Designing a nanobody against a Paenibacillus nucleotidyltransferase domain

The starting design is a 117-residue nanobody with no reliably predicted position on its target, a nucleotidyltransferase domain-containing protein from Paenibacillus. Every structure and binding outcome here is computed, not measured.

Target sequence: MKMIIFKVSGVLMKKEVSPDVLRSAKLFSEELLKRYLSIEQVLLFGSQVNGTAKPNSDIDILVIVHDYDEREAINREGFQIKYEIDQRIHFNAVTYEFNEPFIDRIRPGAVEIYSK

Starting nanobody: QVQLQESGGGLVQAGGSLRLSCAASGSISSDDSMGWYRQAPGKQRELVAVISSKKTKYADSVKGRFTISRDNAKNTVYLQMDSLRPEDTAVYYCNAEQYTNGLYEYWGQGTQVTVSS

This is the structural model for those sequences.
């Protein structure tokens, strides 16, 4: 799976997220939480939260997990879950152990969907 | 865009060694991760080793026999495979995860490693 990079040029983000996007992100988070034990945080980021969303923009979701094996499982199995919820969802599971610089770059501008 | 090119695969006797290389073209920084996965016939692709700026991780089946290393100046990751066993036979894929302006995942075309008894 490939996440589309959307560059943010340091503009203060407006957190105006459409209700249907929030609903889809929350449902996706809830389904993952039923199946995986080490999820620490779920973040919505990218165009849906930085004021640049267009019709059919992806719903970019970052799933922060502690267990690297769960990271791999979510990245493999999450496609089934997203197709049942919202096909615009583009997700990645990451761990602090291996993905800390990316997580730290994304979190300040993200909308938190879930936190343990 | 990042392209990954593997080399170093081949046929080797059990107990032997091989060194795989994967050169990345394009912008891969020292903060990005690179790694190796493998897929044997009829099996799912599995992690072999991954390296980031801070950590390495190995599959339990290869710990102590395989060593991942990285030359950031050449944007190249290596897999030193020692004490090879027939069950290490697989196509080995290089992987990179780029974290600069988002998360992108890239895969090489794969290189065959065959370990004969």
């Amino acid at each position: 799976m490939k996440m589309i990079i959307f560059k943010v040029s340091g503009v203060l983000m407006k957190k105006e997220v459409s209700p249907d996007v929030l609903r889809s992100a929350k449902l996706f988070s809830e389904e993952l939480l039923k199946r995986y034990l080490s999820i620490e945080q779920v973040l919505l980021f990218g165009s849906q939260v930085n004021g640049t969303a267009k019709p059919n923009s992806d719903i970019d979701i970052l799933v922060i997990v502690h267990d690297y094996d769960e990271r791999e499982a979510i990245n493999r199995e999450g496609f089934q879950i997203k197709y049942e919820i919202d096909q615009r969802i583009h997700f990645n599971a990451v761990t602090y152990e291996f993905n800390e610089p990316f997580i730290d770059r994304i979190r300040p501008g993200a909308v938190e969907i879930y936190s343990k | 865009q990042v392209q990954l090119q593997e080399s170093g695969g081949g046929l080797v006797q059990a107990g032997g060694s091989l060194r795989l290389s994967c050169a990345a073209s394009g912008s891969i920084s020292s903060d990005d991760s690179m790694g190796w996965y493998r897929q044997a016939p009829g099996k799912q692709r599995e992690l072999v080793a991954v390296i980031s700026s801070k950590k390495t991780k190995y599959a339990d089946s290869v710990k102590g026999r395989f060593t991942i290393s990285r030359d950031n100046a050449k944007n190249t990751v290596y897999l030193q495979m020692d004490s090879l066993r027939p069950e290490d036979t697989a196509v080995y894929y290089c992987n990179a995860e780029q974290y600069t302006n988002g998360l992108y995942e890239y895969w090489g075309q794969g290189t065959q490693v065959t370990v004969s008894s």

Numbering runs sequentially along each chain, not by an antibody scheme. Each variant is made from the incumbent, the best design so far, and all mutations are in the binder.

What do Y99H and T100S, in the CDR3 loop, do together?

Prediction: Modelled binding is essentially unchanged. Neither design settles convincingly on the target, so there are no contacts to compare. The starting design remains the incumbent.

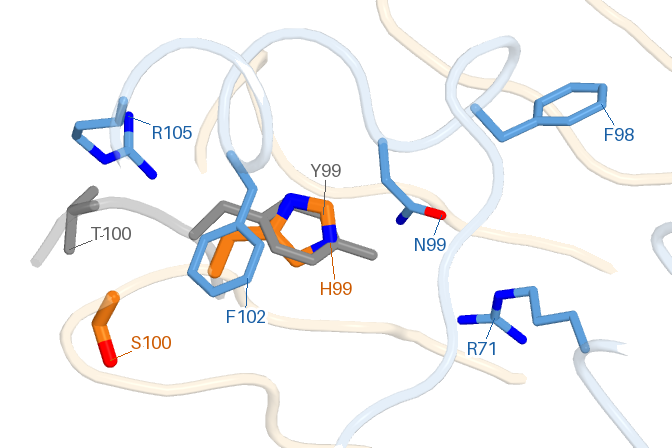
Y99H and T100S with target R71, F98, N99, F102 and R105, showing old side chains in gray, new ones in orange and target residues in blue. Throughout, dashed lines are the polar contacts of just the one model drawn; only those that persist from model to model count as bonds in the text.

What happens with Y99Q and L103I in CDR3?

Prediction: Modelled binding is stronger, and both mutations are kept. A defined interface appears. Binder Q99 hydrogen-bonds to target N99 and the F98 backbone, rests against target F102, and hydrogen-bonds through its own backbone to target R105. Binder I103 lies against target N92, V94 and F102. Glutamine's amide and isoleucine's hydrocarbon seem suited to these surroundings, but neither can be credited separately.

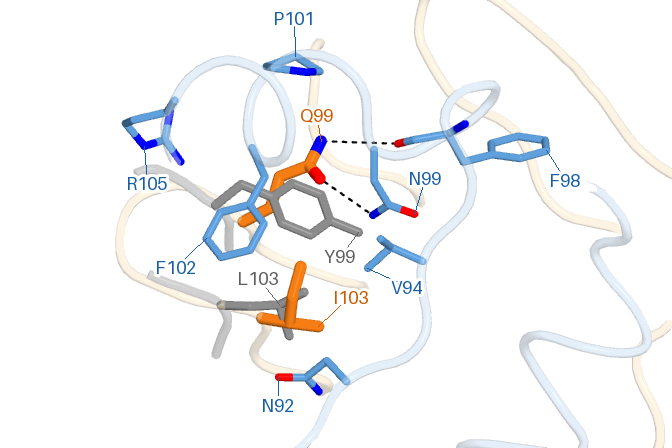
Y99Q and L103I with target N92, V94, F98, N99, F102 and R105.

How does G102R, in CDR3, fare?

Prediction: Computed affinity increases greatly, making this the incumbent. Glycine only grazes target F102, whereas arginine forms salt bridges with target D58 and D60 and lies against F45 and H90. Pairing with the aspartates apparently outweighs the losses: binder E97 and Q99 give up hydrogen bonds to target N99 and the F98 backbone, respectively, and binder E105 loses its salt bridge to target R71.

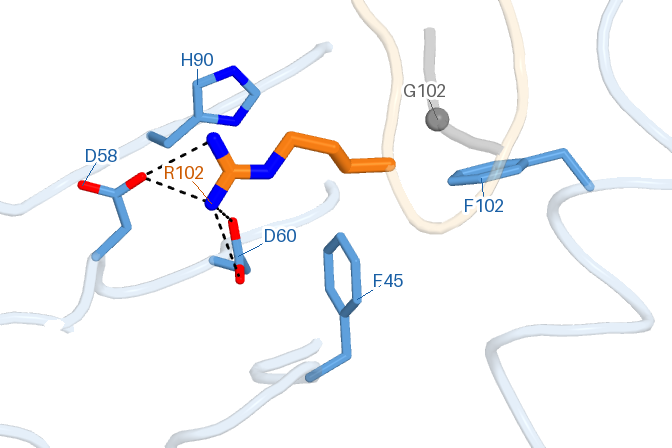
G102R with target F45, D58, D60, H90 and F102.

What follows from E97L and Q99L in CDR3?

Prediction: The modelled interaction gets much weaker, and the incumbent stays. Leucine can make neither binder E97's salt bridge to target R71 nor binder Q99's hydrogen bond to target N99, which probably explains the drop. Binder Q44 also loses contact with target R76, as does binder R102 with target F45.

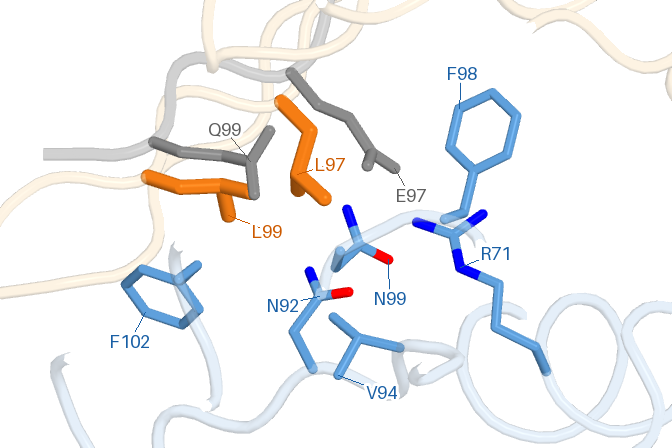
E97L and Q99L with target R71, N92, N99 and F102.

What is the effect of S33P in CDR1?

Prediction: Expected binding is improved, and P33 is carried forward. Serine has no lasting target contact, while proline sits against target F98, and binder E97 regains its hydrogen bond to target N99. Proline's nonpolar ring plausibly suits the aromatic neighbour and may also steady the loop.

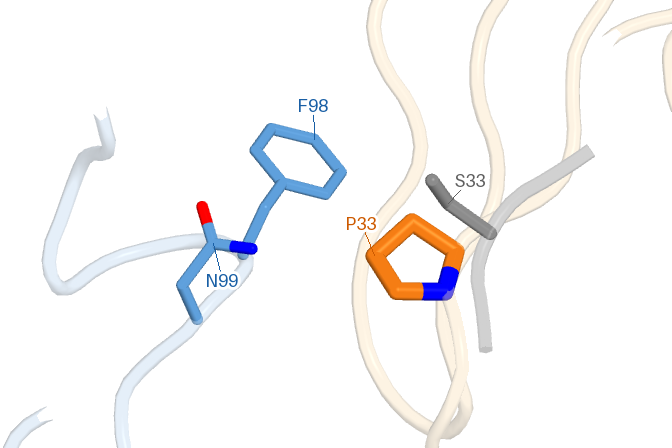
S33P with target F98 and N99.

What does T56S do in CDR2?

Prediction: Computed affinity holds about level, so T56 stays. Threonine and serine both just brush target F98, suggesting that threonine's methyl group contributes little.

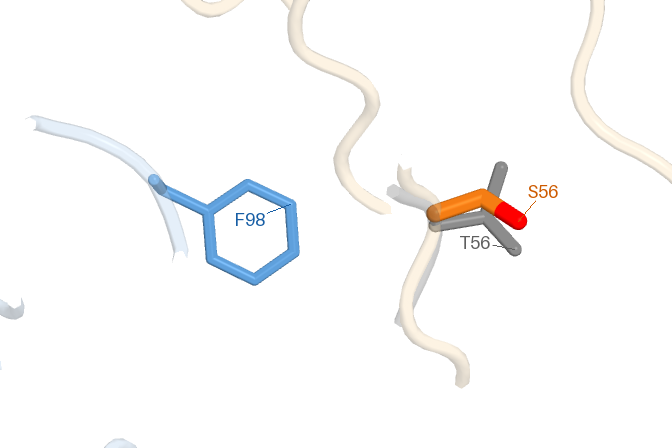
T56S with target F98.

How does T56A compare with the incumbent?

Prediction: It is about equal by the score and is not adopted. Alanine keeps the same faint contact with target F98, so the hydroxyl also looks dispensable.

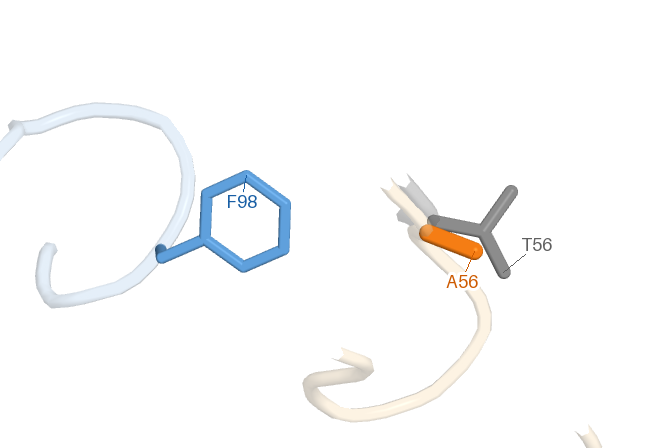
T56A with target F98.

What comes of R102Y in CDR3?

Prediction: Modelled binding is far weaker, and arginine stays. Tyrosine lies against target F45 and D60 and hydrogen-bonds to N92, but the salt bridges to target D58 and D60 disappear. A neutral ring appears to be a poor substitute for positive charge at this acidic patch.

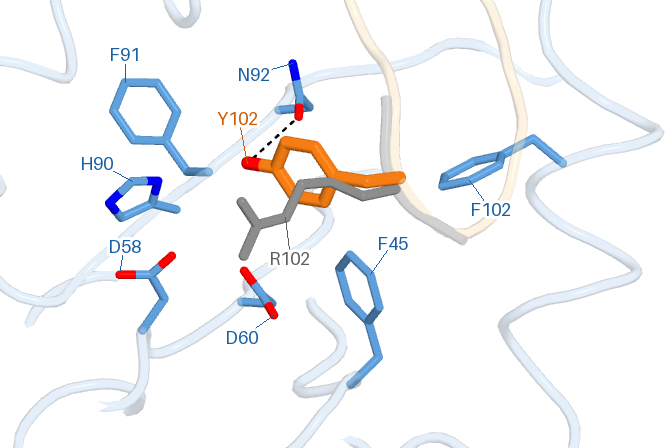
R102Y with target F45, D58, D60, H90 and N92.

How do S52Y in CDR2 and N101S in CDR3 fare together?

Prediction: Expected affinity decreases sharply, and neither is kept. Tyrosine presses against target E97 and F98, which serine only skims, while binder position 101 stays marginal. However, binder P33, Q44 and V50 lose their packing with target F98, R76 and Y68, respectively. The bulky ring may displace the binder, though the pairing leaves the cause uncertain.

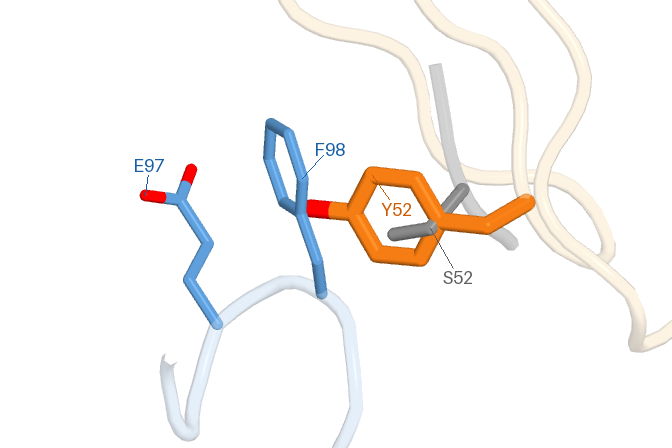
S52Y with target E97 and F98.

What happens with R102T?

Prediction: Computed binding is reduced, leaving the incumbent in place. Threonine meets target F45 but gives up arginine's salt bridges and its contact with target H90, presumably because it is short and uncharged. Binder Q44 also parts from target R76.

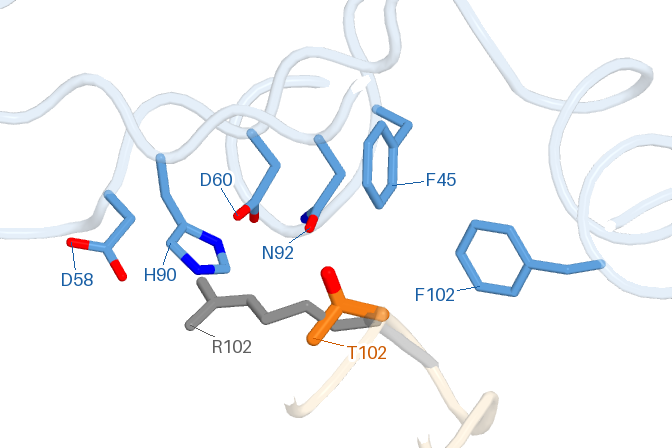
R102T with target F45, D58, D60 and H90.

What do V50E in CDR2 and R102Q in CDR3 do?

Prediction: The variant is far inferior by the score and is dropped. Binder V50 lies against target Y68 and F98. Glutamate there gains a hydrogen bond to target Y68 and a salt bridge to R71, but approaches the like charge of target E72. Binder Q102 touches target F45 without bridging the aspartates, and binder Q44 loses target R76. Both repulsion and lost charge pairing could contribute.

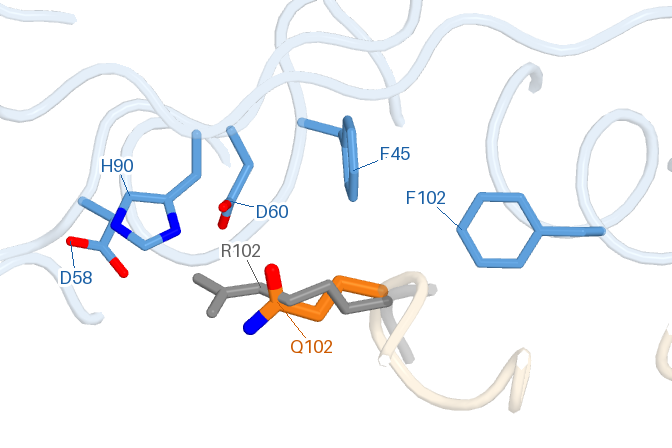
R102Q with target F45, D58, D60 and H90.

What is the result of I51L in CDR2 with I103F in CDR3?

Prediction: The modelled interaction weakens greatly, so both isoleucines remain. Binder position 51 loses a glancing contact with target F98. Binder F103 keeps isoleucine's contacts with target N92 and F102 and adds V94. These contacts do not explain the large decline.

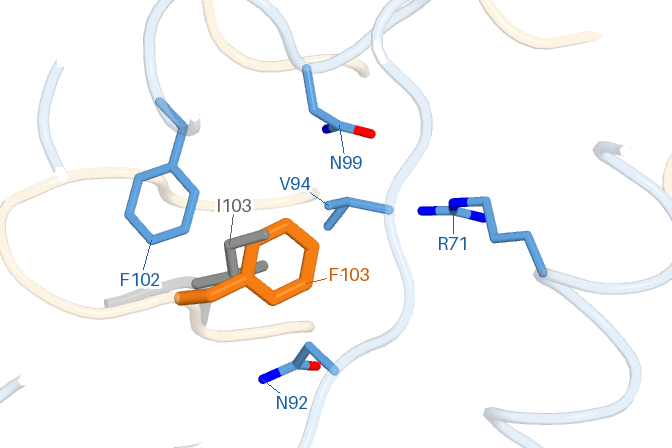
I103F with target N92, V94 and F102.

How does S52R, in CDR2, turn out?

Prediction: Expected binding is about the same, and serine stays. In place of serine's light touch, arginine hydrogen-bonds to the backbone of target E97 and lies along target F98 and P101. The cost of immobilising a flexible side chain may offset these gains.

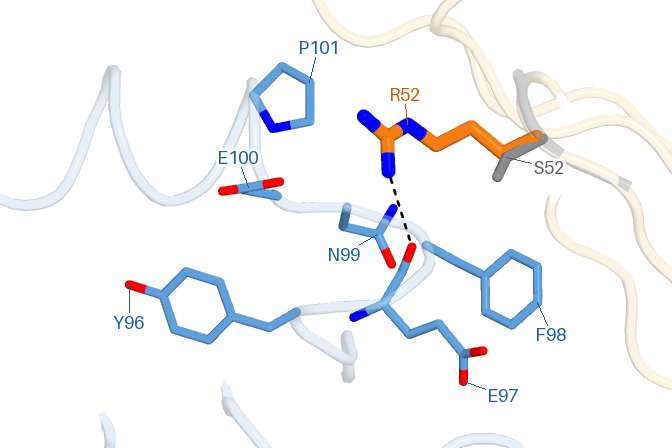
S52R with target E97, F98 and P101.

What follows from P33N in CDR1 and I103M in CDR3?

Prediction: Computed affinity decreases, and the incumbent holds. Asparagine trades proline's packing against target F98 for a hydrogen bond to that residue's backbone. Methionine retains target N92 and F102 and adds V94. Binder R102 gains a hydrogen bond to target H90, while binder E97 loses its bond to target N99. Removing proline may undo its earlier benefit, but methionine could share responsibility.

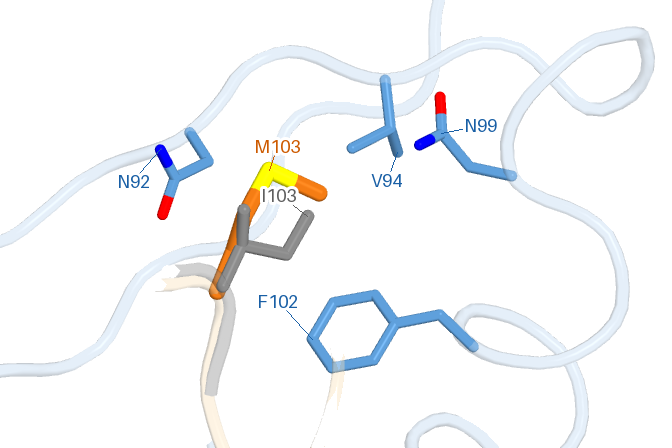
I103M with target N92, V94, N99 and F102.

What comes of R102G and I103L in CDR3?

Prediction: Modelled binding is weaker, and neither is retained. Leucine keeps isoleucine's partners, target N92 and F102, while glycine abandons target D58, D60 and H90. Binder Q99 recovers its hydrogen bond to the target F98 backbone. Given the earlier G102R result, the missing salt bridges are the likelier cause.

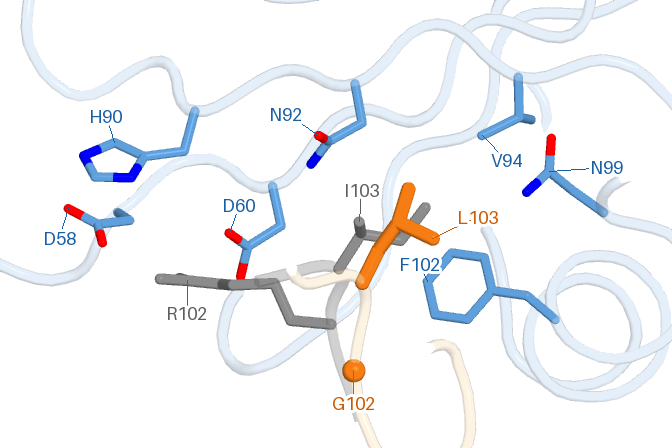
R102G and I103L with target D58, D60, H90, N92 and F102.

What does T56I do in CDR2?

Prediction: Expected affinity hardly moves, so the incumbent stays. Like threonine, isoleucine only grazes target F98, and binder K55 loses contact with target E97 at no evident cost.

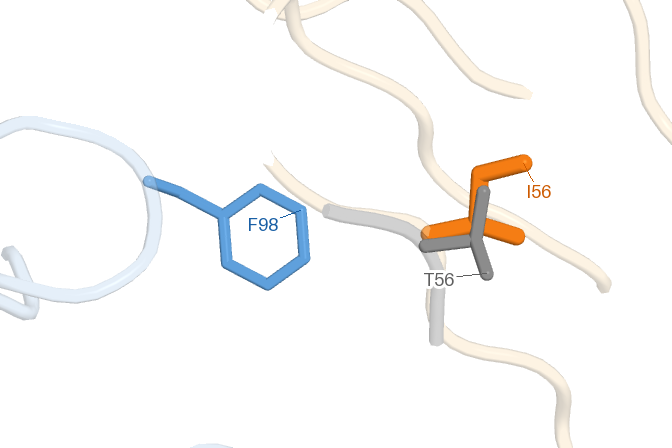
T56I with target F98.

The best design overall carries S33P, Y99Q, G102R and L103I. Its predicted binding is far stronger than the starting design's, and its interface is modelled with confidence.

Final nanobody: QVQLQESGGGLVQAGGSLRLSCAASGSISSDDPMGWYRQAPGKQRELVAVISSKKTKYADSVKGRFTISRDNAKNTVYLQMDSLRPEDTAVYYCNAEQQTNRIYEYWGQGTQVTVSS

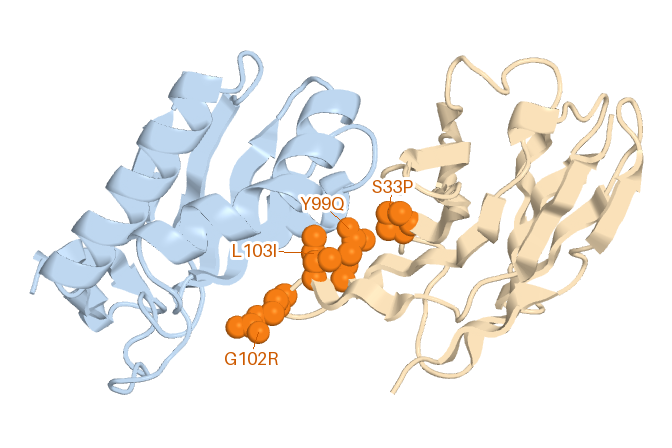
The final complex, with the target pale blue, the binder pale orange and side chains that differ from the start as orange spheres.

Against this target, the predictions favor a CDR3 that matches the local charges and hydrogen-bond partners. The clearest preference is arginine at binder position 102, paired with target D58 and D60. Binder E97 and Q99 supply an acid for target R71 and an amide for target N99, binder I103 offers a branched nonpolar side chain to target N92 and F102, and the backbone of binder Q99 and T100 holds target R105. The evidence for these other positions comes only from paired mutations.

Around that loop, the models favor proline at binder position 33 against target F98. Binder L47, V50, K55 and K57 cover the aromatic surface of target Y68 and F98, while framework Y37 and Q44 meet target E72 and R76 on a helix. Binder position 56 tolerates every residue tried, and extra contacts at position 52 bring no predicted gain. The predictions argue against neutral residues at binder position 102 and against replacing the polar pair at 97 and 99 with leucines. More tentatively, they disfavor an acid at 50 and an aromatic ring at 103.